The antibody Fv studied here covers a patch of short helices, loops and strand edges on a bacterial 4Fe-4S dicluster domain-containing protein, a surface that mixes acidic side chains with small nonpolar ones.

Target sequence: MGRFKISVNPEGCDGCAICLDVCPRGVFELESEKAVVSNAEKCENCTACFKQCPQKVISIGVPIENFYQ

Starting Fv: VH: QVQLVQSGGEVKKPGASVKVSCKASGYIYPYDLISWVRQAPGQGLEWMGWIDLESGETNYEQKFQGRVTMTTDTSTGTAYMELRSLTSDDTAVYYCARGYKLPSSGAPSNARIVWGQGTTVTVSS VL: DIQLTQSPDSLAVSLGERATINCKSSQSLLYSRLKRNLLAWYQQKPGQPPKLLIYWASSRKSGVPDRFSGSGSGTDFTLTISSLQAEDVAVYYCQQILDTPWTFGGGTKVDIK

Folding the sequences together gives this model.
């Protein structure tokens, strides 16, 4: 349960909430107009949030430190 | 960083048409919707309809069906609202507002809504 | 169509005191998939477009002071200004976007007593 690394780069996030919408497991919440990971343990690695984030600020699965750089 | 810039105010006679433009600048999402909202002097806000900027799909409030046409030019990021057969009851400030549809649910969202500055349309005999 | 009834129509509150505005919907505004109520609160000052304060009934827009809060669910919603400031004198509107037409409430004018 919850084995996947998932993160949001807050610098690039614009608060559109698309990741909240597409996540079937409730992994994300909004705080101060930024998506935050609040329930990482619920992630099932479906990658919908990563694929559909218009700012490309979500990392999931493999911990690649420069993935969004 | 998205800003909406509307065309200038207009004075029209009854029976004429008006076409208001609303140009988005900055970053545009593929799910964007433009709503049109008007406000008569001293009155509340009245929703007129929306247009999907990418598909051109529209949804009009029943009061305006047959008199309103909303269009887009996706190459310039501009939405248009045309209101025909004007009467003095159409005197108002006309606003555009940009929201979006959430891609999985299809639910509309105001989380990042941006408003245009408003366009005053005066209809006088 | 979903009707929104705001109350009161106008409200006078002393500086630093609490202002409370209600919005009642003819239908539930809960979008169950998102577990969010699709209700927004706007502030509007003369000659200006509406300014979003609260979306999804309780989510405060960035840059909006924390004295503004939204609460409620289903059909009953409240905008609260915990300590009214001079710059809060305005008309406040609720709007639902659950179903077209995306109706607004009639507005509540807030003044300083």
């Amino acid at each position: 349960m919850g084995r996947f690394k998932i993160s949001v780069n807050p610098e690039g996030c614009d608060g559109c909430a698309i990741c909240l919408d597409v996540c079937p497991r409730g992994v994300f919440e909004l705080e101060s107009e930024k998506a935050v990971v609040s329930n990482a343990e619920k992630c099932e690695n479906c990658t919908a949030c990563f694929k559909q984030c218009p700012q490309k600020v979500i990392s999931i699965g493999v911990p690649i430190e420069n993935f969004y750089q | 960083q998205v800003q909406l810039v509307q065309s200038g105010g207009e004075v029209k006679k009854p029976g004429a048409s008006v076409k208001v433009s609303c140009k988005a600048s900055g970053y545009i999402y593929p799910y964007d919707l433009i709503s049109w909202v008007r406000q008569a002097p001293g009155q509340g806000l009245e929703w007129m309809g929306w247009i999907d900027l990418e598909s051109g799909e529209t949804n009009y409030e029943q009061k305006f069906q047959g008199r309103v046409t909303m269009t887009t030019d996706t190459s310039t990021g501009t939405a248009y609202m045309e209101l025909r057969s004007l009467t003095s009851d159409d005197t108002a400030v006309y606003y555009c507002a940009r929201g979006y549809k959430l891609p999985s649910s299809g639910a509309p969202s105001n989380a990042r809504i941006v408003w245009g500055q408003g366009t005053t349309v005066t209809v006088s005999s | 169509d979903i009707q929104l009834t705001q109350s009161p129509d106008s409200l006078a509150v002393s500086l630093g005191e609490r202002a409370t505005i209600n919005c009642k919907s003819s239908q539930s505004l809960l979008y169950s998939r998102l577990k969010r109520n699709l209700l927004a609160w706007y502030q509007q000052k003369p000659g200006q477009p509406p300014k979003l304060l609260i979306y999804w009934a309780s989510s405060r827009k960035s840059g909006v002071p924390d004295r503004f809060s939204g609460s409620g669910s289903g059909t009953d919603f409240t905008l609260t200004i915990s300590s009214l400031q001079a710059e809060d004198v305005a008309v406040y509107y609720c709007q639902q976007i659950l179903d077209t037409p995306w109706t607004f409430g009639g507005g509540t004018k807030v003044d300083i007593k």

All structures and binding effects described here are computed, not measured. Antibody residues are marked HC (heavy chain) or LC (light chain) and numbered sequentially along each chain; unmarked residues belong to the target.

At the start, CDR-H3 lies across Cys16, Ile18, Asp21 and Val22, with HC Tyr29 against Pro54 and LC Trp56 against Ala17 and Leu30. Each step is compared with the parent sequence, the best design up to that point.

## Step 1: HC R112H + LC R36Q + LC S62N

HC Arg112 forms a salt bridge with Asp14 and rests against Cys16. LC Arg36 grazes Leu20 and Glu29, and LC Ser62 grazes Glu33.

The variant is predicted to bind worse and is dropped. It has no reliable pose, but removing positive charges near acidic residues is a plausible cause.

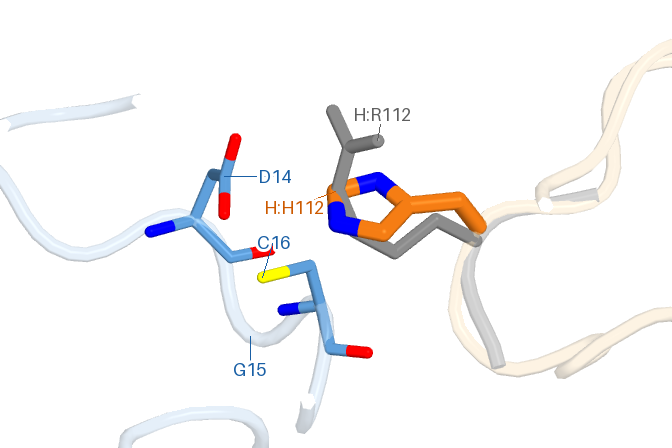
HC R112H near Asp14, Gly15 and Cys16, with the old side chain gray, the new one orange and target residues blue. Throughout, dashed lines are the polar contacts of just the one model drawn; the text goes by what most predictions agree on, which may be fewer bonds.

## Step 2: HC E54T + HC S105G + LC K61E

HC Ser105 hydrogen-bonds to Asp21 through both backbone and side chain. LC Lys61 brushes Glu33, while HC Glu54 makes no lasting contact.

By the model, this combination is less likely to bind, so the parent sequence stays. The pose is uncertain; glycine may loosen CDR-H3, and the new glutamate may repel Glu33.

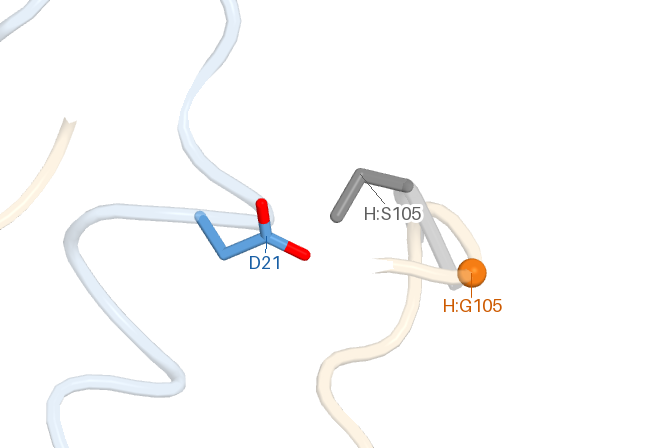
HC S105G beside Asp21.

## Step 3: LC L34T + LC Y55E + LC K61F

These residues touch the target only lightly: LC Leu34 at Asp21, the framework residue LC Tyr55 at Leu30 and Glu33, and LC Lys61 at Glu33.

The replacements are expected to reduce affinity and are discarded. No dependable pose emerges. Adding an acid and removing a lysine beside Glu33 could both be unfavorable.

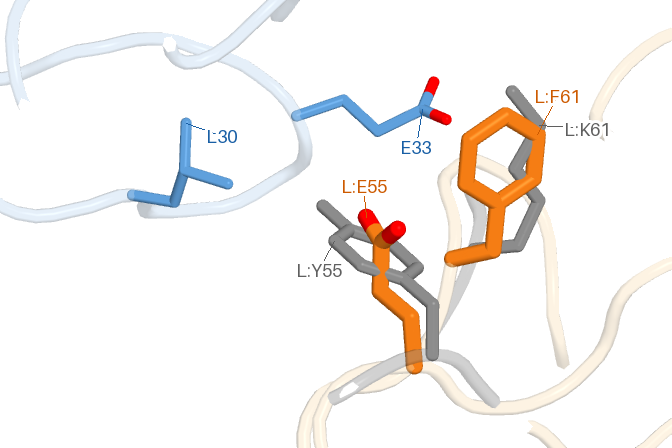
LC Y55E + LC K61F with Leu30 and Glu33.

## Step 4: HC Y27W

HC Tyr27, in CDR-H1, just reaches Pro54.

Predicted binding is about the same, and tyrosine stays. The tryptophan finds no steady partner, so a larger ring seems to offer little this far out.

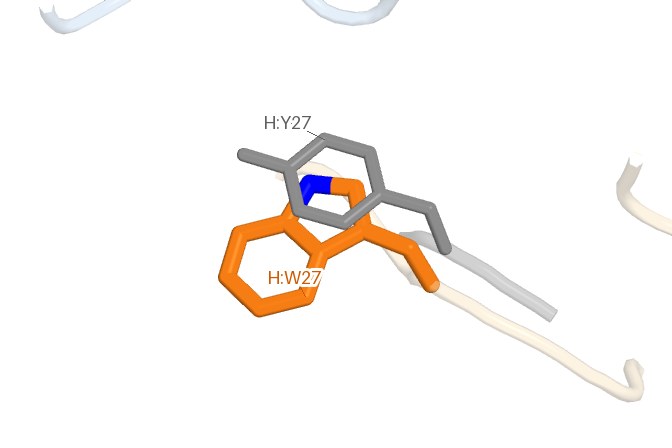
HC Y27W, with no target residue close enough to draw.

## Step 5: HC L102I

HC Leu102, in CDR-H3, lies against Ile18 and Asp21.

With isoleucine here, the Fv is predicted to bind worse, and leucine is retained. The model cannot place the variant with confidence. Since the two residues match in size and hydrophobicity, shape probably matters: isoleucine branches next to the backbone and may crowd the loop.

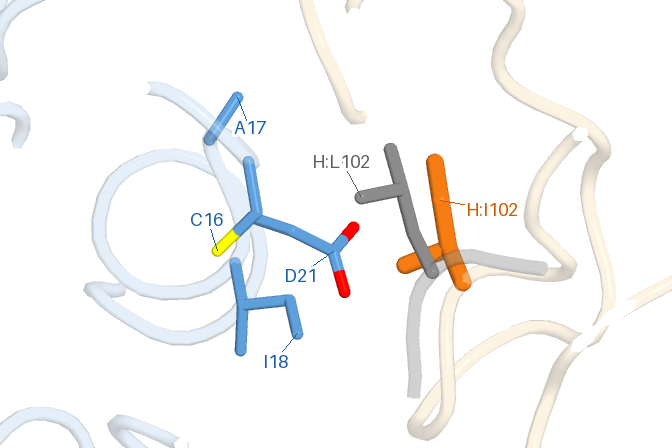
HC L102I among Cys16, Ala17, Ile18 and Asp21.

## Step 6: HC S105A

Alanine removes the hydroxyl of HC Ser105, a hydrogen-bond partner of Asp21.

Expected affinity hardly changes, and the parent sequence stands. Alanine only skims Asp21. Nearby, HC Tyr100 trades its bond to the Cys16 backbone for contacts with Pro54 and Gln55. The serine's bonds thus appear dispensable, perhaps because the interface can readjust.

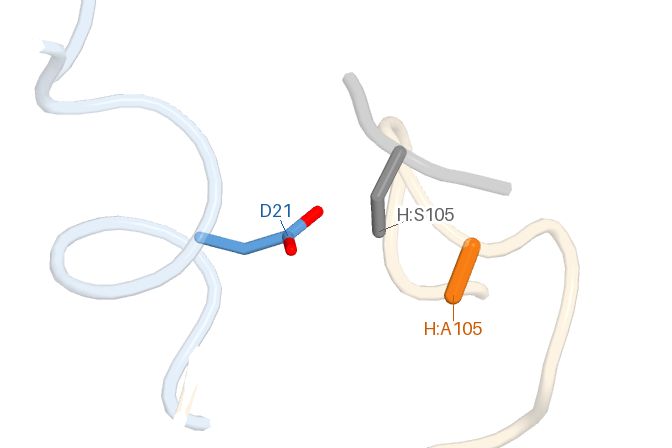
HC S105A beside Asp21.

## Step 7: HC P108I + HC A111K + LC T100D

HC Ala111, in CDR-H3, is in faint contact with Gly15. Neither HC Pro108 nor LC Thr100 steadily touches the target.

This variant is predicted to bind better and becomes the parent sequence. HC Lys111 forms a salt bridge with Glu33 and hydrogen-bonds to the backbones of Asp14 and Glu33; the other new residues stay off the interface. LC Tyr31 and LC Arg33 now engage Asp21, although HC Tyr100 loses its bond to Cys16. A long, positive side chain between acids is an attractive explanation, but the lysine is not tested alone.

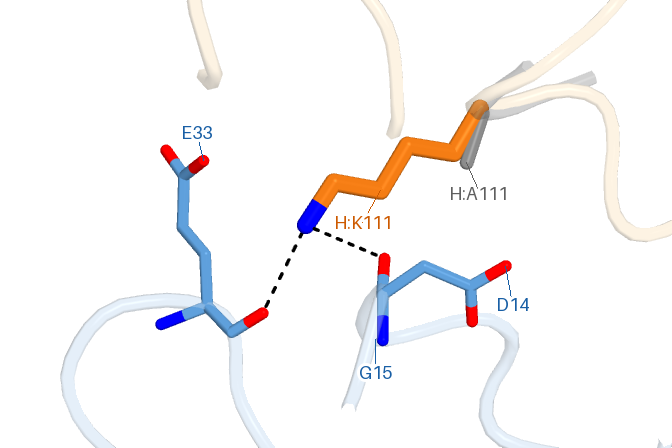
HC A111K with Asp14, Gly15 and Glu33.

## Step 8: HC Y29F

HC Tyr29, in CDR-H1, sets its ring against Pro54.

By the model, the phenylalanine variant is about as likely to bind, and it is not adopted. It rests on Pro54 and Gln55, suggesting that the ring matters more than the hydroxyl in this parent sequence.

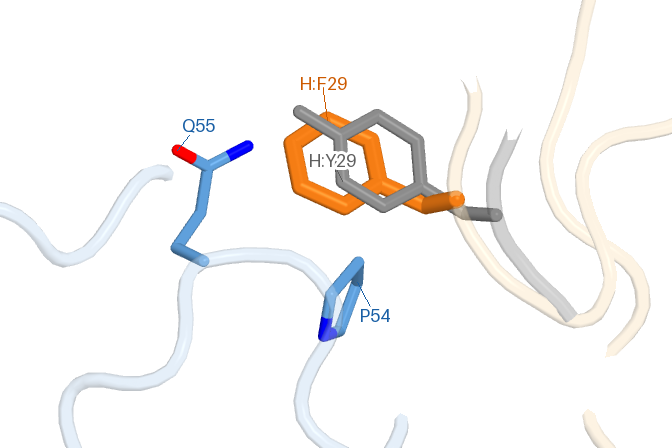
HC Y29F with Pro54 and Gln55.

## Step 9: HC Y31Q

HC Tyr31, also in CDR-H1, leans on Gln52 and hydrogen-bonds to it.

Glutamine is expected to enhance affinity and is carried forward. It bonds to both the side chain and the backbone of Gln52 and touches Ile18, while HC Tyr100 regains its bond to Cys16. This gain belongs to a single replacement. A flexible amide, able to donate and accept hydrogen bonds, probably fits this helical residue better than a rigid ring does.

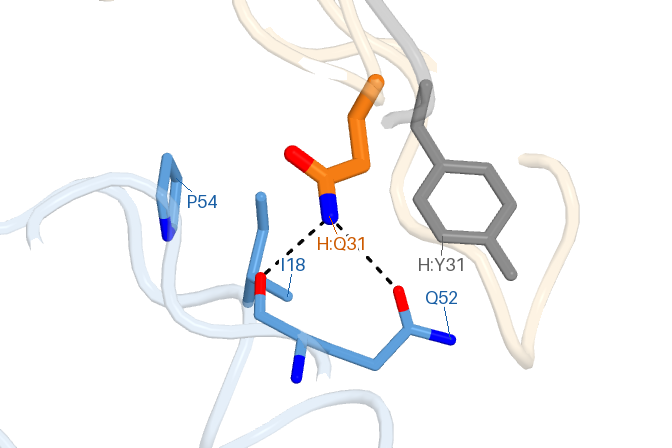
HC Y31Q with Ile18, Gln52 and Pro54.

## Step 10: HC Q31H + HC L102S + LC S59Q

HC Gln31 holds Gln52 and touches Ile18, HC Leu102 covers Ile18 and Asp21, and LC Ser59 brushes Glu33.

The model finds this variant far less likely to bind, and it is rejected. Without a reliable pose the cause is open, but histidine may miss the amide's bonds, and serine would cover little nonpolar surface.

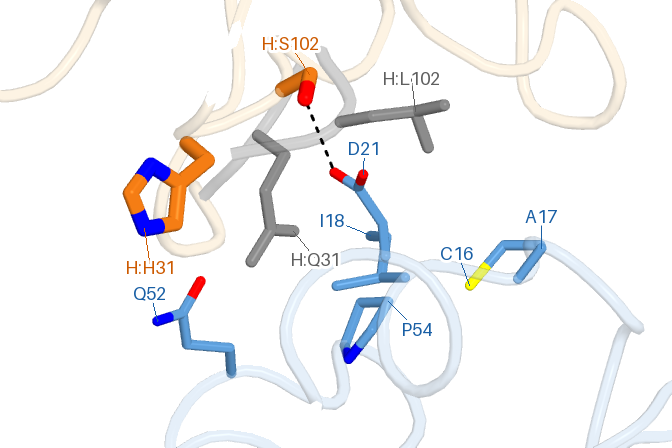
HC Q31H + HC L102S with Cys16, Ala17, Ile18, Asp21, Gln52 and Pro54.

## Step 11: HC Y100K + HC L102Y + HC P103L

These CDR-H3 residues surround Ile18. HC Tyr100 also contacts Cys16 and bonds to its backbone, HC Leu102 meets Asp21, and HC Pro103 reaches Val22 and Gln52.

Predicted binding is much worse, leaving the parent sequence in place. No trustworthy pose is found. The replacements likely spoil the fit around Ile18, and losing proline may relax the loop.

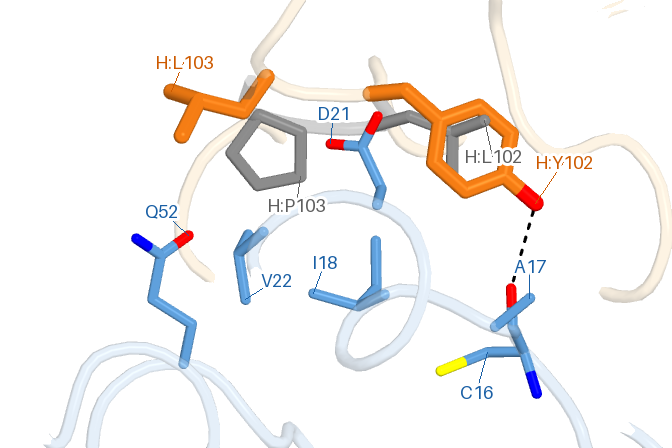
HC L102Y + HC P103L with Cys16, Ala17, Ile18, Asp21, Val22 and Gln52.

## Step 12: LC L34I + LC D99S + LC W102Y

LC Leu34, in CDR-L1, by now sits against Ala17, Leu20 and Asp21. LC Asp99 and LC Trp102, in CDR-L3, have no stable target contact.

The combination is more likely to bind, by the model, and all three replacements are kept. LC Ile34 has the same partners as leucine, and the other two remain out of contact. HC Ser104 gains hydrogen bonds to Asp21 as HC Ser105 loses them, HC Leu102 leaves Ile18, and HC Lys111 bonds to the Asp14 backbone. The benefit may be indirect, through a repositioned CDR-H3 or less negative charge.

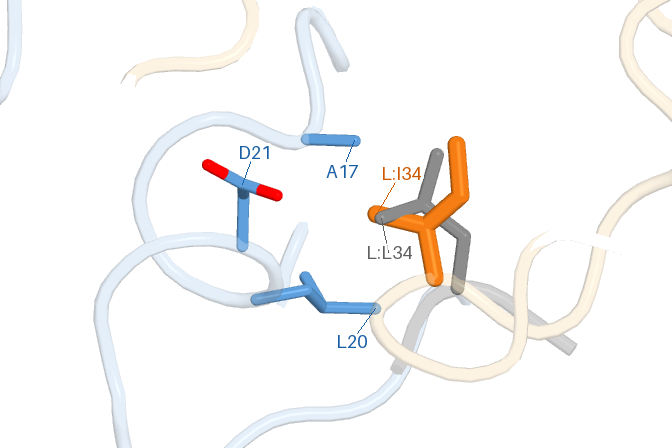
LC L34I with Ala17, Leu20 and Asp21.

## Step 13: HC Y100R + HC K111R + HC R112P

HC Tyr100 lies on Cys16 and Ile18, bonding to the Cys16 backbone. HC Lys111 touches Gly15 and the Asp14 backbone, and HC Arg112 pairs with the Asp14 side chain.

A large reduction in affinity is expected, so the variant is set aside. HC Arg100 takes over the salt bridge with Asp14 and HC Arg111 forms one with Glu33, but HC Pro112 touches nothing steadily. HC Tyr100's bond to Cys16 disappears, as does HC Gln31's to the Gln52 backbone. New charge pairs apparently cannot offset the lost ring or a loop possibly strained by proline.

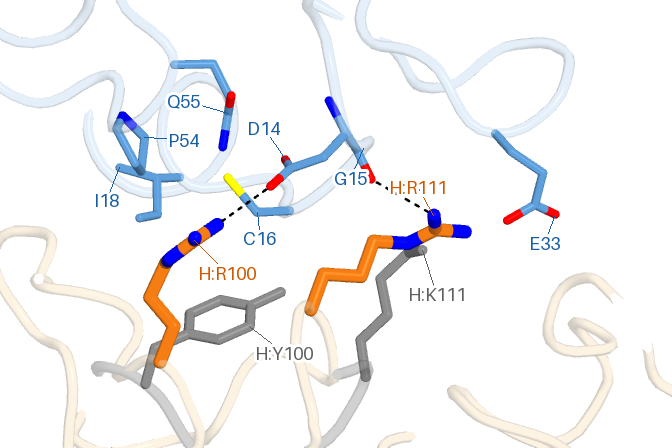
HC Y100R + HC K111R with Asp14, Gly15, Cys16, Ile18, Glu33, Pro54 and Gln55.

## Step 14: HC K101R

HC Lys101, in CDR-H3, makes only glancing contact with Ile18.

The predicted effect on binding is negligible, and lysine remains. Arginine is just as peripheral, though HC Lys111 forms a salt bridge with Glu33. With the charge preserved and no close partner, the two seem interchangeable.

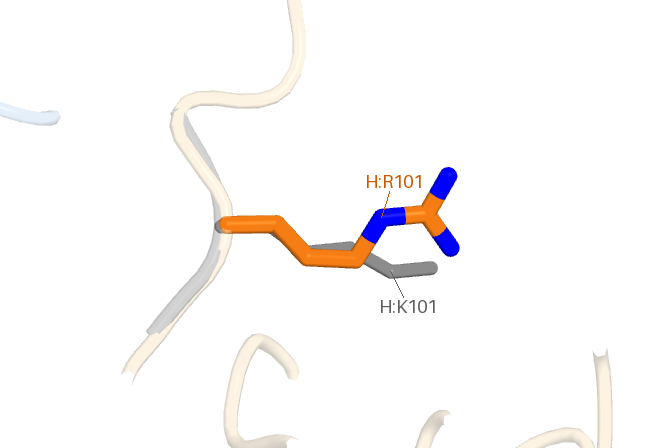
HC K101R, with no target residue near enough to show.

## Step 15: HC Y100F + HC S104K + LC W56V

HC Tyr100 bonds to the Cys16 backbone and covers Ile18, and HC Ser104 grips Asp21 with hydrogen bonds. LC Trp56, in CDR-L2, spans Cys16, Ala17 and Leu30.

This Fv is predicted to bind far worse and goes no further. Its pose is unresolved, and any replacement could contribute: phenylalanine lacks the hydroxyl, lysine cannot copy serine's short-range bonds, and valine covers much less than tryptophan.

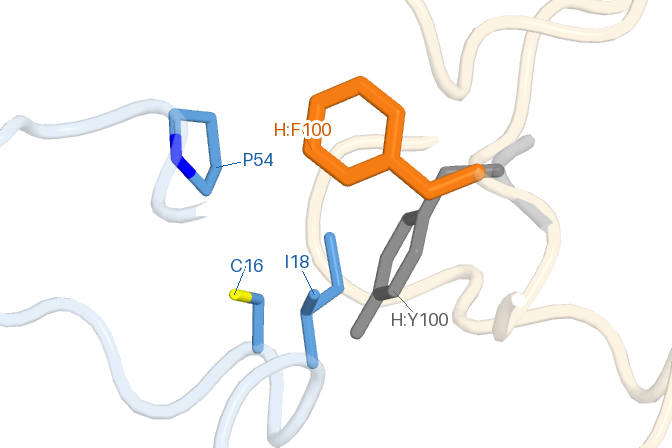
HC Y100F with Cys16, Ile18 and Pro54.

## Step 16: HC I28T + HC S55D + LC I97S

HC Ile28 in CDR-H1, HC Ser55 in CDR-H2 and LC Ile97 in CDR-L3 all lack steady target contacts.

Together the replacements are expected to enhance affinity, giving a new parent sequence. They make no steady contacts either. However, HC Tyr29 now hydrogen-bonds to Asp14 and rests on Cys16 and Ile18, while HC Lys111 releases the Asp14 backbone. The neighboring threonine might let CDR-H1 settle differently, but the contacts do not establish a cause.

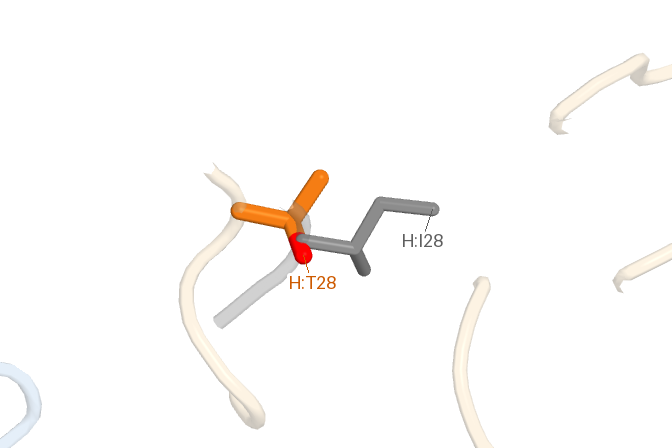
HC I28T, with no target residue close enough to draw.

## Step 17: HC L102R + HC S104R + LC R33F

All three positions meet Asp21. HC Leu102 presses against it, HC Ser104 bonds to its side chain and backbone, and LC Arg33 bonds to its backbone.

The variant is much less likely to bind, by the model, and is not kept. HC Arg102 gains a salt bridge with Asp21 and bonds to the Cys16 and Ala17 backbones. Yet HC Arg104 retains only a bond to the Asp21 backbone, and LC Phe33 merely touches that residue. HC Gln31 and HC Pro103 also lose contacts with Gln52. Bulky arginines may displace a close-fitting network worth more than the added salt bridge.

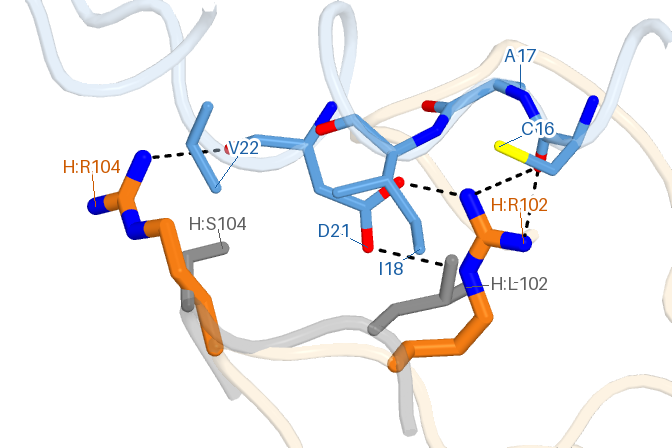
HC L102R + HC S104R with Cys16, Ala17, Ile18, Asp21 and Val22.

## The resulting design

The best design is the parent sequence from step 16, predicted to bind far better than the starting Fv and modelled with a confident interface. It carries HC I28T + Y31Q + S55D + P108I + A111K and LC L34I + I97S + D99S + T100D + W102Y.

Final Fv: VH: QVQLVQSGGEVKKPGASVKVSCKASGYTYPQDLISWVRQAPGQGLEWMGWIDLEDGETNYEQKFQGRVTMTTDTSTGTAYMELRSLTSDDTAVYYCARGYKLPSSGAISNKRIVWGQGTTVTVSS VL: DIQLTQSPDSLAVSLGERATINCKSSQSLLYSRIKRNLLAWYQQKPGQPPKLLIYWASSRKSGVPDRFSGSGSGTDFTLTISSLQAEDVAVYYCQQSLSDPYTFGGGTKVDIK

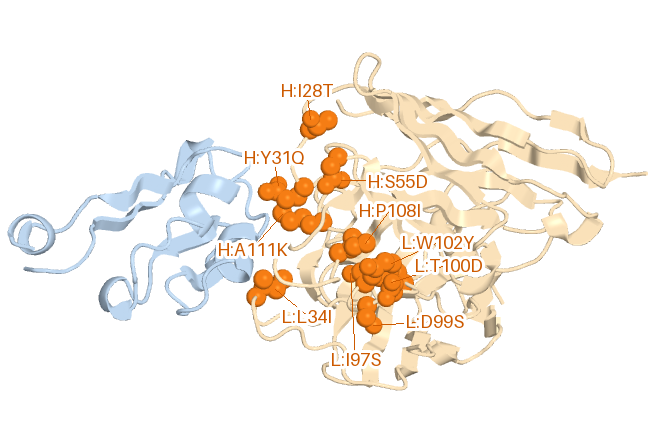
The final complex, with the target pale blue, the binder pale orange and side chains that differ from the start as orange spheres.

## What this target wants

The predictions favor close nonpolar coverage of Cys16, Ile18, Val22 and Pro54, supplied by an aromatic ring at HC 29, HC Tyr100 and HC Pro103. On the light-chain side, they favor an aliphatic residue at LC 34 against Ala17 and Leu20, and the broad ring of LC Trp56 over Ala17 and Leu30.

Polar sites appear to need well-placed hydrogen bonds: glutamine at HC 31 for Gln52, and a compact serine at HC 104 for Asp21, supported by LC Tyr31 and LC Arg33. Positive charge seems to suit the acidic rim, where LC Lys35 pairs with Glu29, though the salt bridges of HC Lys111 and HC Arg112 do not persist in every model.

The clearest single-position preferences are glutamine over tyrosine at HC 31 and leucine over isoleucine at HC 102; much of the rest is inferred from combined replacements. The predictions argue against adding acids near Glu33, stripping the rim of basic residues, or forcing long, charged side chains into HC 100, 102 and 104, even where they form a salt bridge.